The binder, an antibody Fv, covers a largely helical surface of a thioredoxin family protein from Rhodospirillales. Aromatic and aliphatic side chains lie here among several acidic ones, with short stretches of loop alongside.

Target: MRRLAIILALLPCLAAQAAWADELVMFERSGCSWCERWHREVGQAYPNSSESAQAPLRVVSLDRARPGDLKNLGPIRFTPTFVVIACGQEKGRITGYPGAMHFWGLLDSLLERPAAC

Starting design: VH: DVQLQESGPSLVKPSQTLSLTCSVTGDSRSSHSWSWIRKFPGNRLEYMGYVHHSGSTNYNPSLKSRISITRDTSKNQYYLDLNSVTTEDTATYYCANLFRFYWGQGTLVTVSA VL: DIVLTQSPATLSVTPGNSVSLSCRASQSVSNFLHWYQQKSHESPRLLIKAVSTRASGIPSRFSGSGSGTDFTLSINSVETEDFGMYFCQQNGLDSVTFGGGTKLEIK

Predicted structure:
């Protein structure tokens, strides 16, 4: 009598939560007036925010080749575009700059989302 | 749940500074923007301004010369200062989050000699 | 700044009837248009956010619609608890304004 027993060991993923901060990637381009407005209205305050402690800012220019660690993101068609990355994966994005009040609110909502990892 | 409570004087004399405090409890993620809104007699609502946790602010242009909104993040408290008040500043004052739509109970402030 | 004009200023209605409240913006506010109810001695209560999304716990007799500069709050089969003030509010780009309000009262 044949009995094939396949035991699948499910290991809980316990290791990911402390190893990686979220990252806020801002994609911009030369001559982007909405990017300049963001820098003036939000960017100067961002280093002192609790949001930045969770997701440090990284500015990436679309005028240059995309960094290798960001090649797996989908297309970036508008500037500014903000992408929240957790564990190397896009957690969400904000396309354009909707003014400071909405930007902070949208970012807080993205940062509250659980990481995919 | 998030709760907002306004506190401060109910009576202020003309030419003085109106100072109010918004205390926020139940919000473990204290990274939001907090706004002040007032309701005049006759039920007109006016946005006054906001402050973000980082200290970034936005003010209603009609008040910009008289208003200051600040915060103490260690106490999770947000402050309104309105300088040089007149009887026209008599209103019920609310603190609120206009993105998540939390509102305080409101506090009536009367400006009277 | 963006002006929100609400009409009518007062709306008298018999309970059970349906009403529509108008909010007109002086320029486009995209979808950053919200509706509140405020009863005497209470804080504003969110009814509708982003033009048409009902807030949690709001009865289905409340609905929002509109686009561009013209927005409508509809109340089907008004109940006695619905009487009070109604405000529209916009919070687009560095601007927050409220409409002048519509008072809903018993006919």
């Amino acid at each position: 009598m044949r009995r094939l027993a396949i035991i699948l060991a499910l290991l809980p993923c316990l290791a990911a939560q402390a190893a990686w901060a979220d990252e806020l990637v801002m994609f911009e381009r030369s001559g982007c007036s909405w990017c300049e407005r963001w820098h003036r209205e939000v960017g100067q305050a961002y280093p002192n925010s609790s949001e930045s402690a969770q997701a440090p800012l990284r500015v990436v220019s679309l005028d240059r080749a995309r960094p290798g660690d960001l090649k797996n993101l989908g297309p970036i068609r508008f500037t500014p575009t903000f992408v929240v990355i957790a564990c190397g994966q896009e957690k969400g994005r904000i396309t354009g700059y909707p003014g400071a009040m909405h930007f902070w609110g949208l970012l807080d909502s993205l940062l509250e989302r659980p990481a995919a990892c | 749940d998030v709760q907002l409570q306004e506190s401060g004087p109910s009576l202020v004399k003309p030419s003085q500074t109106l100072s109010l405090t918004c205390s926020v409890t139940g919000d473990s993620r204290s990274s939001h923007s907090w706004s002040w809104i007032r309701k005049f007699p006759g039920n007109r609502l006016e946005y006054m301004g906001y402050v973000h946790h980082s200290g970034s602010t936005n003010y209603n242009p009609s008040l910009k010369s008289r208003i200051s909104i600040t915060r103490d993040t260690s106490k999770n408290q947000y402050y309104l200062d309105l300088n040089s008040v007149t009887t026209e500043d008599t209103a019920t004052y609310y603190c609120a989050n206009l993105f998540r739509f939390y509102w305080g109970q409101g506090t009536l402030v009367t400006v009277s000699a | 700044d963006i002006v929100l004009t609400q009409s009518p200023a007062t709306l008298s209605v018999t309970p059970g009837n349906s009403v529509s409240l108008s909010c007109r913006a002086s320029q486009s506010v995209s979808n950053f248009l919200h509706w509140y109810q405020q009863k005497s001695h209470e804080s504003p209560r969110l009814l509708i956010k982003a033009v048409s999304t009902r807030a949690s716990g709001i009865p289905s007799r409340f609905s929002g619609s509109g686009s561009g500069t013209d927005f409508t709050l509809s109340i089907n089969s008004v109940e006695t608890e619905d009487f009070g003030m109604y405000f529209c509010q916009q919070n687009g780009l560095d601007s927050v304004t409220f409409g002048g309000g519509t008072k809903l009262e018993i006919k």

All structures and binding outcomes here come from calculation, with nothing measured. Numbering is sequential along each chain, and residues without a heavy-chain or light-chain label belong to the target. Each variant is compared with the template, the best design so far.

Light-chain L93F enlarges a CDR-L3 leucine that rests against W34 and P98. Predicted binding is about the same. The phenylalanine keeps P98 and forms a backbone hydrogen bond with it but leaves W34, while heavy-chain S56 settles against W104. Gains and losses may cancel, and the leucine stays.

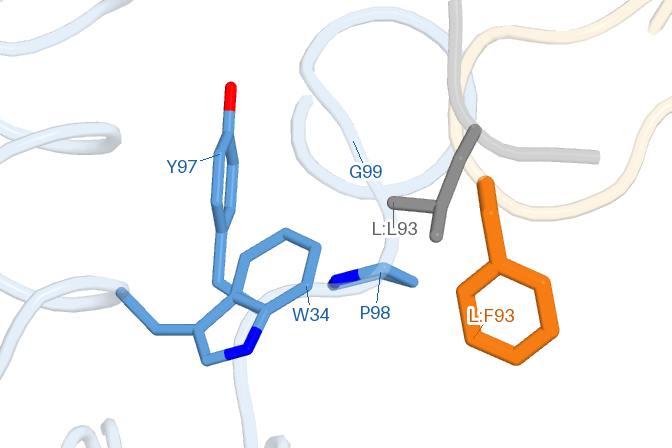
Light-chain L93F near W34, Y97, P98 and G99, with the old side chain gray, the new one orange and target residues blue. In every panel, a dashed line is a polar contact in that particular model; the text counts only contacts that most of the models share.

Heavy-chain S31D puts an acid in CDR-H1, where the serine lies against E51. The calculation shows no clear preference. The aspartate has no lasting contact with the target, which suggests that the serine's contact contributes little. The template is unchanged.

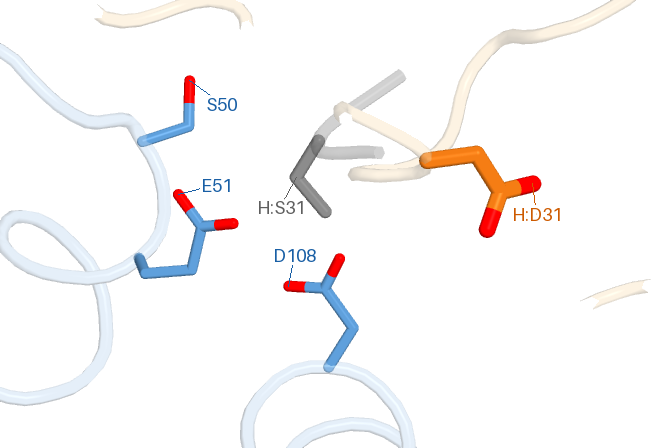
Heavy-chain S31D with S50, E51 and D108.

Light-chain F32Q replaces the CDR-L1 ring that leans on H102 with a polar amide. This variant scores level with the template and is set aside. Glutamine also packs against H102, so the contact apparently does not require an aromatic side chain.

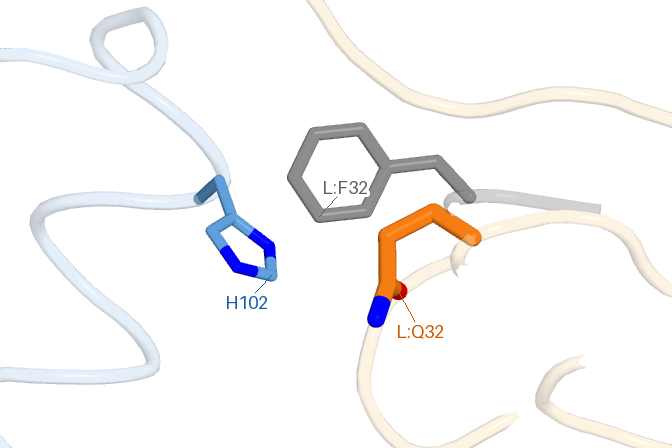
Light-chain F32Q beside H102.

Heavy-chain S56D adds a charge in CDR-H2, at a serine that only grazes E41, A45 and W104. It is predicted to bind worse and is dropped. The variant cannot be placed reliably on the target, so its contacts are unknown, though repulsion from E41 is a plausible cause.

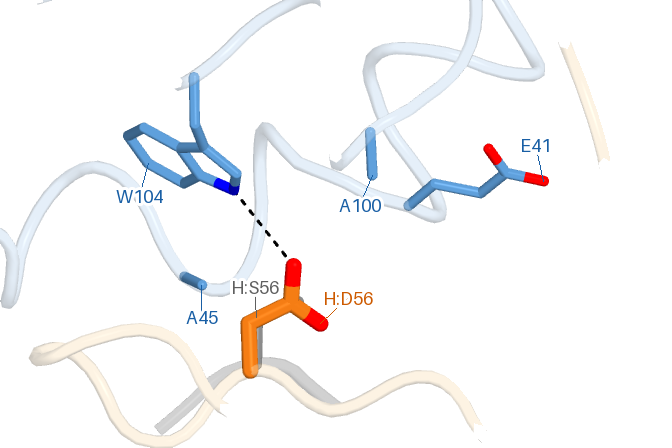
The site of heavy-chain S56D, with E41, A45, A100 and W104.

Heavy-chain H53K exchanges a CDR-H2 histidine, in faint contact with S50, for lysine. The predicted effect is negative, and the histidine stays. Again the modelled arrangement is too uncertain to read. A long, flexible cation may fit poorly here despite the target's acidic residues.

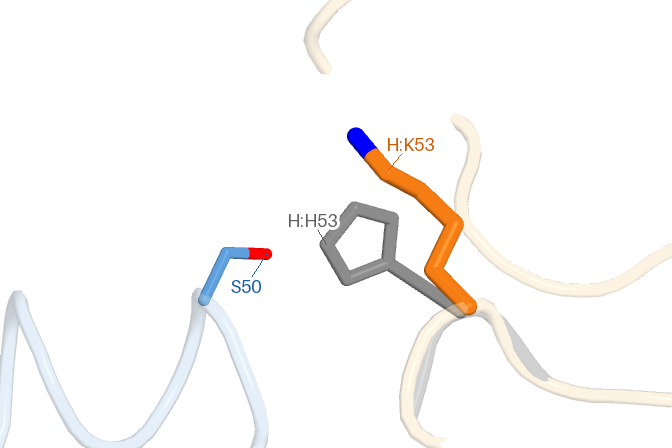
The site of heavy-chain H53K, with S50.

Light-chain N91D turns an amide into a carboxylate in CDR-L3, where the asparagine makes side-chain and backbone hydrogen bonds to H102. The swap is favored by the calculation and enters the template. Aspartate keeps this bonding and also packs against M101 and H102. A carboxylate is a strong hydrogen-bond acceptor and probably suits the histidine better.

The rest of the interface shifts too, which may contribute. Heavy-chain S30 now bonds to E112, heavy-chain H32 meets E51 and heavy-chain H53 meets S49, while heavy-chain F99 leaves H102.

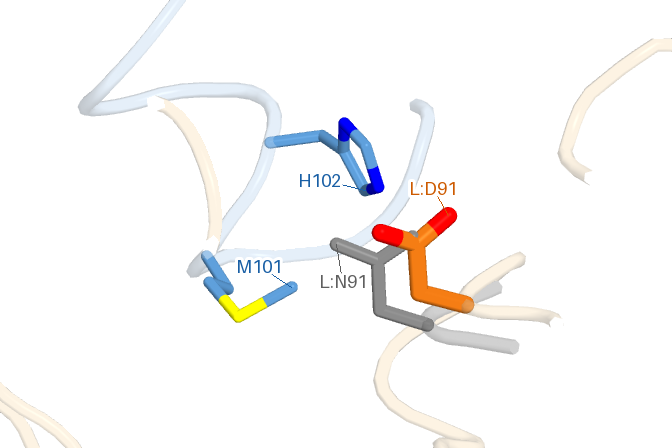
Light-chain N91D with M101 and H102.

Heavy-chain S56V removes the hydroxyl from a serine that, in this template, bonds to the backbone of E41 and lies against W104. The variant scores far below the template and is discarded. Valine merely brushes E41, A45 and W104, and a new bond from heavy-chain Y50 to the M101 backbone does not compensate. Since aspartate also fares poorly, the position seems to need a small, neutral hydrogen-bond donor.

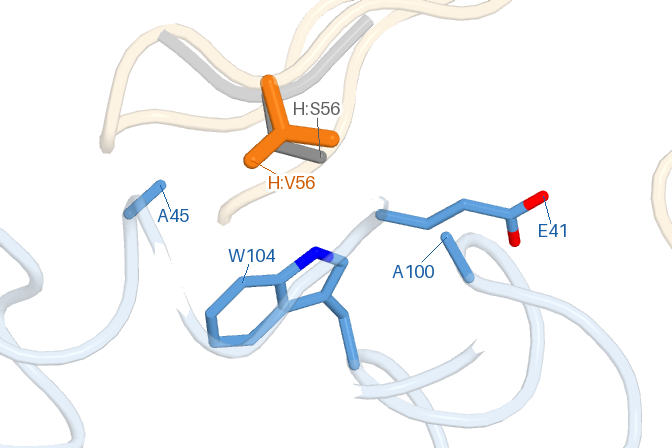
Heavy-chain S56V with E41, A45, A100 and W104.

Heavy-chain R100M takes the charge from a CDR-H3 arginine that forms a salt bridge with E112. This is predicted to weaken binding, so the arginine remains. Methionine finds no stable partner, and light-chain D91 stops packing against H102. Heavy-chain H32 and heavy-chain Y50 gain hydrogen bonds, but these apparently cannot replace the charge pair.

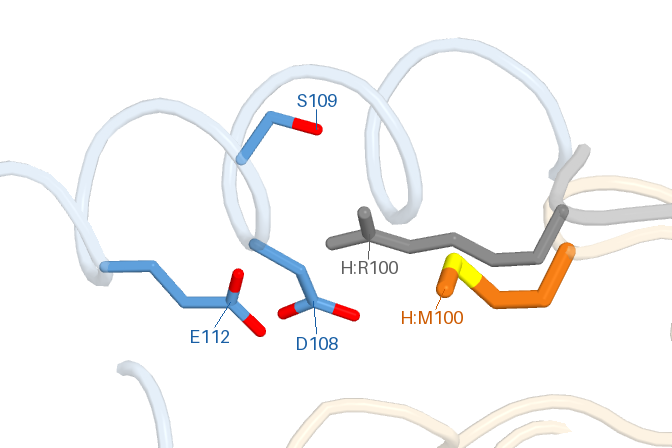
Heavy-chain R100M with D108, S109 and E112.

Light-chain D94S alters a CDR-L3 aspartate that sits near the like-charged E41, packs on G99 and A100, and bonds to the backbone of A100 and M101. The calculation disfavors the swap, and it is not kept. Serine bonds only to the G99 backbone, and light-chain D91 loses its backbone bond to H102. A helix begins at A100, and the exposed NH groups at a helix start suit a carboxylate. That benefit likely outweighs any repulsion from E41.

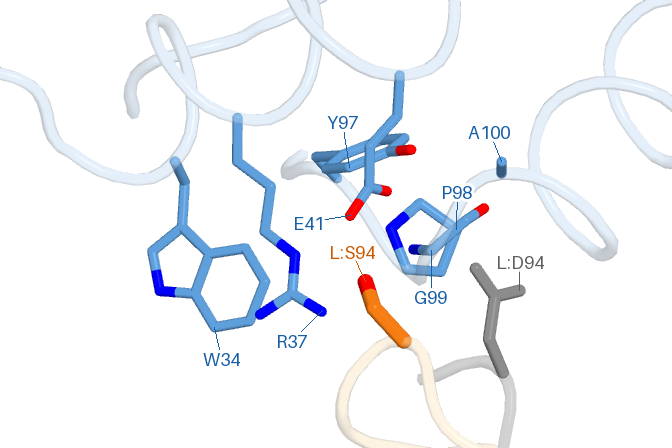
Light-chain D94S with W34, R37, E41 and the stretch from Y97 to A100.

Heavy-chain H53N puts a small amide in place of the histidine, which now packs against S49 and S50 and bonds to E51 and to the side chain and backbone of S50. The variant is predicted to bind better and becomes the template. Asparagine keeps the hydrogen bonds and gives up the packing, so the contacts alone do not explain the gain. A compact polar group may make those bonds with less strain, which would also fit the lysine result.

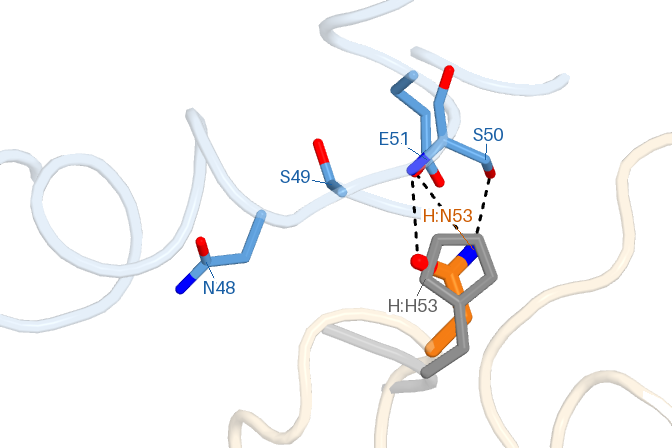
Heavy-chain H53N with N48, S49, S50 and E51.

Light-chain L93F returns on this template, where the leucine packs against W34 and P98 and has a backbone bond to P98. This time it scores below the template and is left out. Phenylalanine preserves the local contacts, and light-chain V96 gains M101, but heavy-chain N53 loses its bonds to E51 and the S50 backbone. The larger ring may shift the whole Fv, a cost that could appear only once those distant bonds are in place.

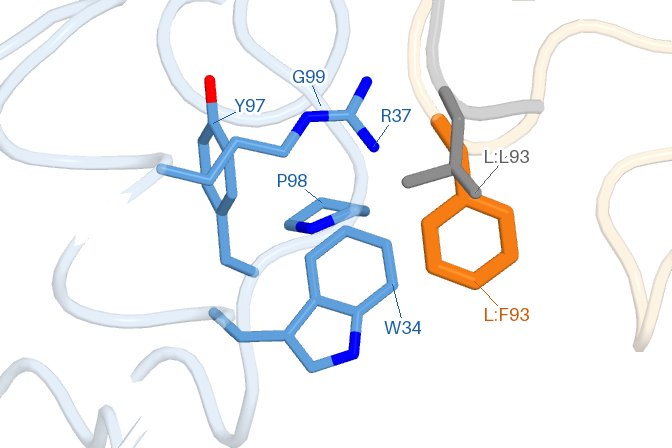
Light-chain L93F with W34, R37, Y97, P98 and G99.

Light-chain F32Y adds a hydroxyl to the ring lying against H102. The predicted effect is neutral, and phenylalanine is retained. Tyrosine packs the same way and gains no hydrogen bond. Together with the glutamine result, this points to a tolerant position.

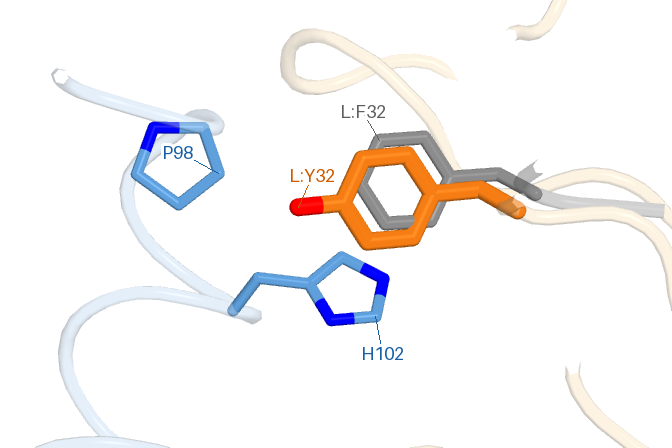
Light-chain F32Y with P98 and H102.

Light-chain L33F enlarges a CDR-L1 leucine that makes no regular contact with the target. The calculation rates it about equal to the template, which stands. Phenylalanine does not reach the target either. Neighboring light-chain F32 picks up P98 while heavy-chain N53 loses its bond to E51, and these indirect changes may offset each other.

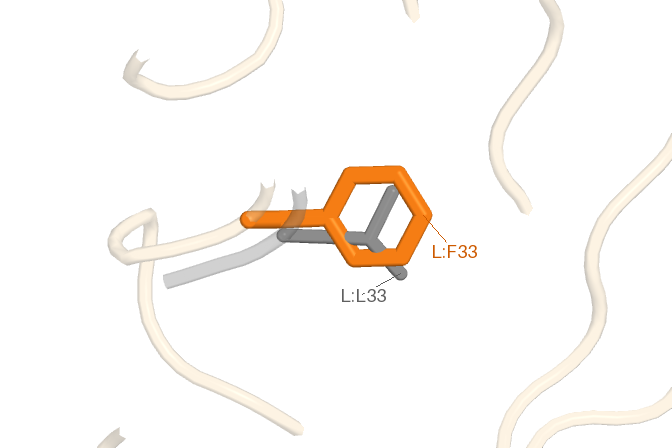
Light-chain L33F, with no target residue near enough to draw.

Light-chain L93K brings a positive charge to the leucine's place against W34 and P98. It is predicted to bind much worse and is not carried forward. Lysine still packs on both, but the backbone bond to P98 disappears. Heavy-chain N53 loses its bonds to E51 and the S50 backbone, and heavy-chain F99 leaves L106. A new salt bridge from light-chain D94 to R37 does not make up the difference. A charge probably sits badly on this nonpolar patch and disturbs the wider fit.

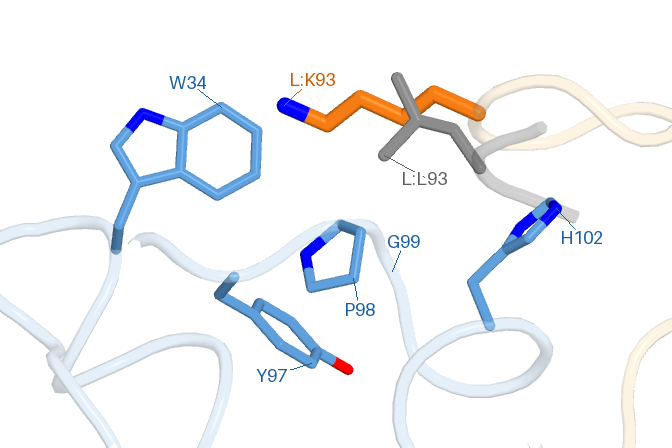
Light-chain L93K with W34, Y97, P98, G99 and H102, the old binder overlaid on the new pose.

Heavy-chain S54Q lengthens a CDR-H2 serine nestled against A45, N48 and S49. The predicted effect is strongly negative, and the serine stays. Glutamine touches only S49, and the adjacent heavy-chain N53 loses its hydrogen bonding to both S50 and E51. The longer side chain likely lacks room and pushes the loop away.

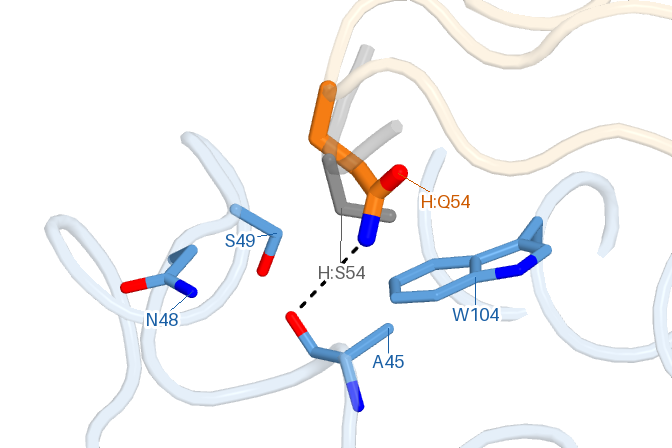
Heavy-chain S54Q with A45, N48, S49 and W104.

The best design overall carries light-chain N91D and heavy-chain H53N. It scores far above the starting design, although its modelled interface is only moderately confident.

Final design: VH: DVQLQESGPSLVKPSQTLSLTCSVTGDSRSSHSWSWIRKFPGNRLEYMGYVHNSGSTNYNPSLKSRISITRDTSKNQYYLDLNSVTTEDTATYYCANLFRFYWGQGTLVTVSA VL: DIVLTQSPATLSVTPGNSVSLSCRASQSVSNFLHWYQQKSHESPRLLIKAVSTRASGIPSRFSGSGSGTDFTLSINSVETEDFGMYFCQQDGLDSVTFGGGTKLEIK

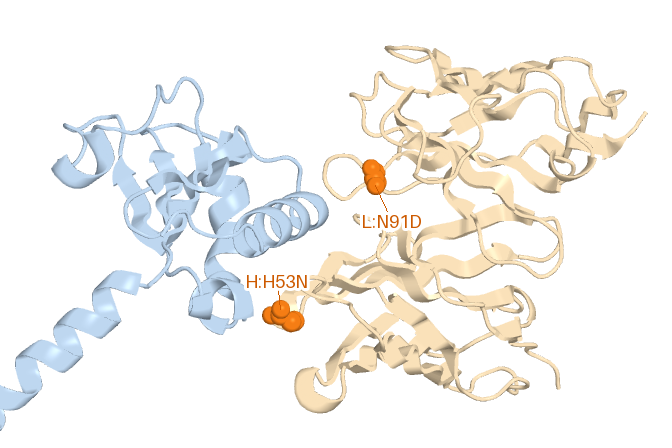
The whole final complex, with the target pale blue, the binder pale orange and side chains that differ from the start as orange spheres.

Against this target, the predictions favor compact polar side chains matched to specific partners. In CDR-L3, that means aspartate at light-chain 91 for H102 and at light-chain 94 for the backbone of A100 and M101, with leucine at light-chain 93 against W34 and P98. In CDR-H2, they favor asparagine at heavy-chain 53 for S50 and E51, and serine at heavy-chain 54 and 56. Heavy-chain R100 supplies the positive charge for E112. Heavy-chain Y50, H52 and F99 cover M101, W104 and L106 respectively, but no variant tests their importance.

Heavy-chain 31 and light-chain 32 and 33 tolerate the swaps tried without predicted gain. The calculations argue against lysine at heavy-chain 53 or light-chain 93, extra bulk at heavy-chain 54 or light-chain 93, an acidic or branched nonpolar residue at heavy-chain 56, and removing the charge from heavy-chain R100 or light-chain D94.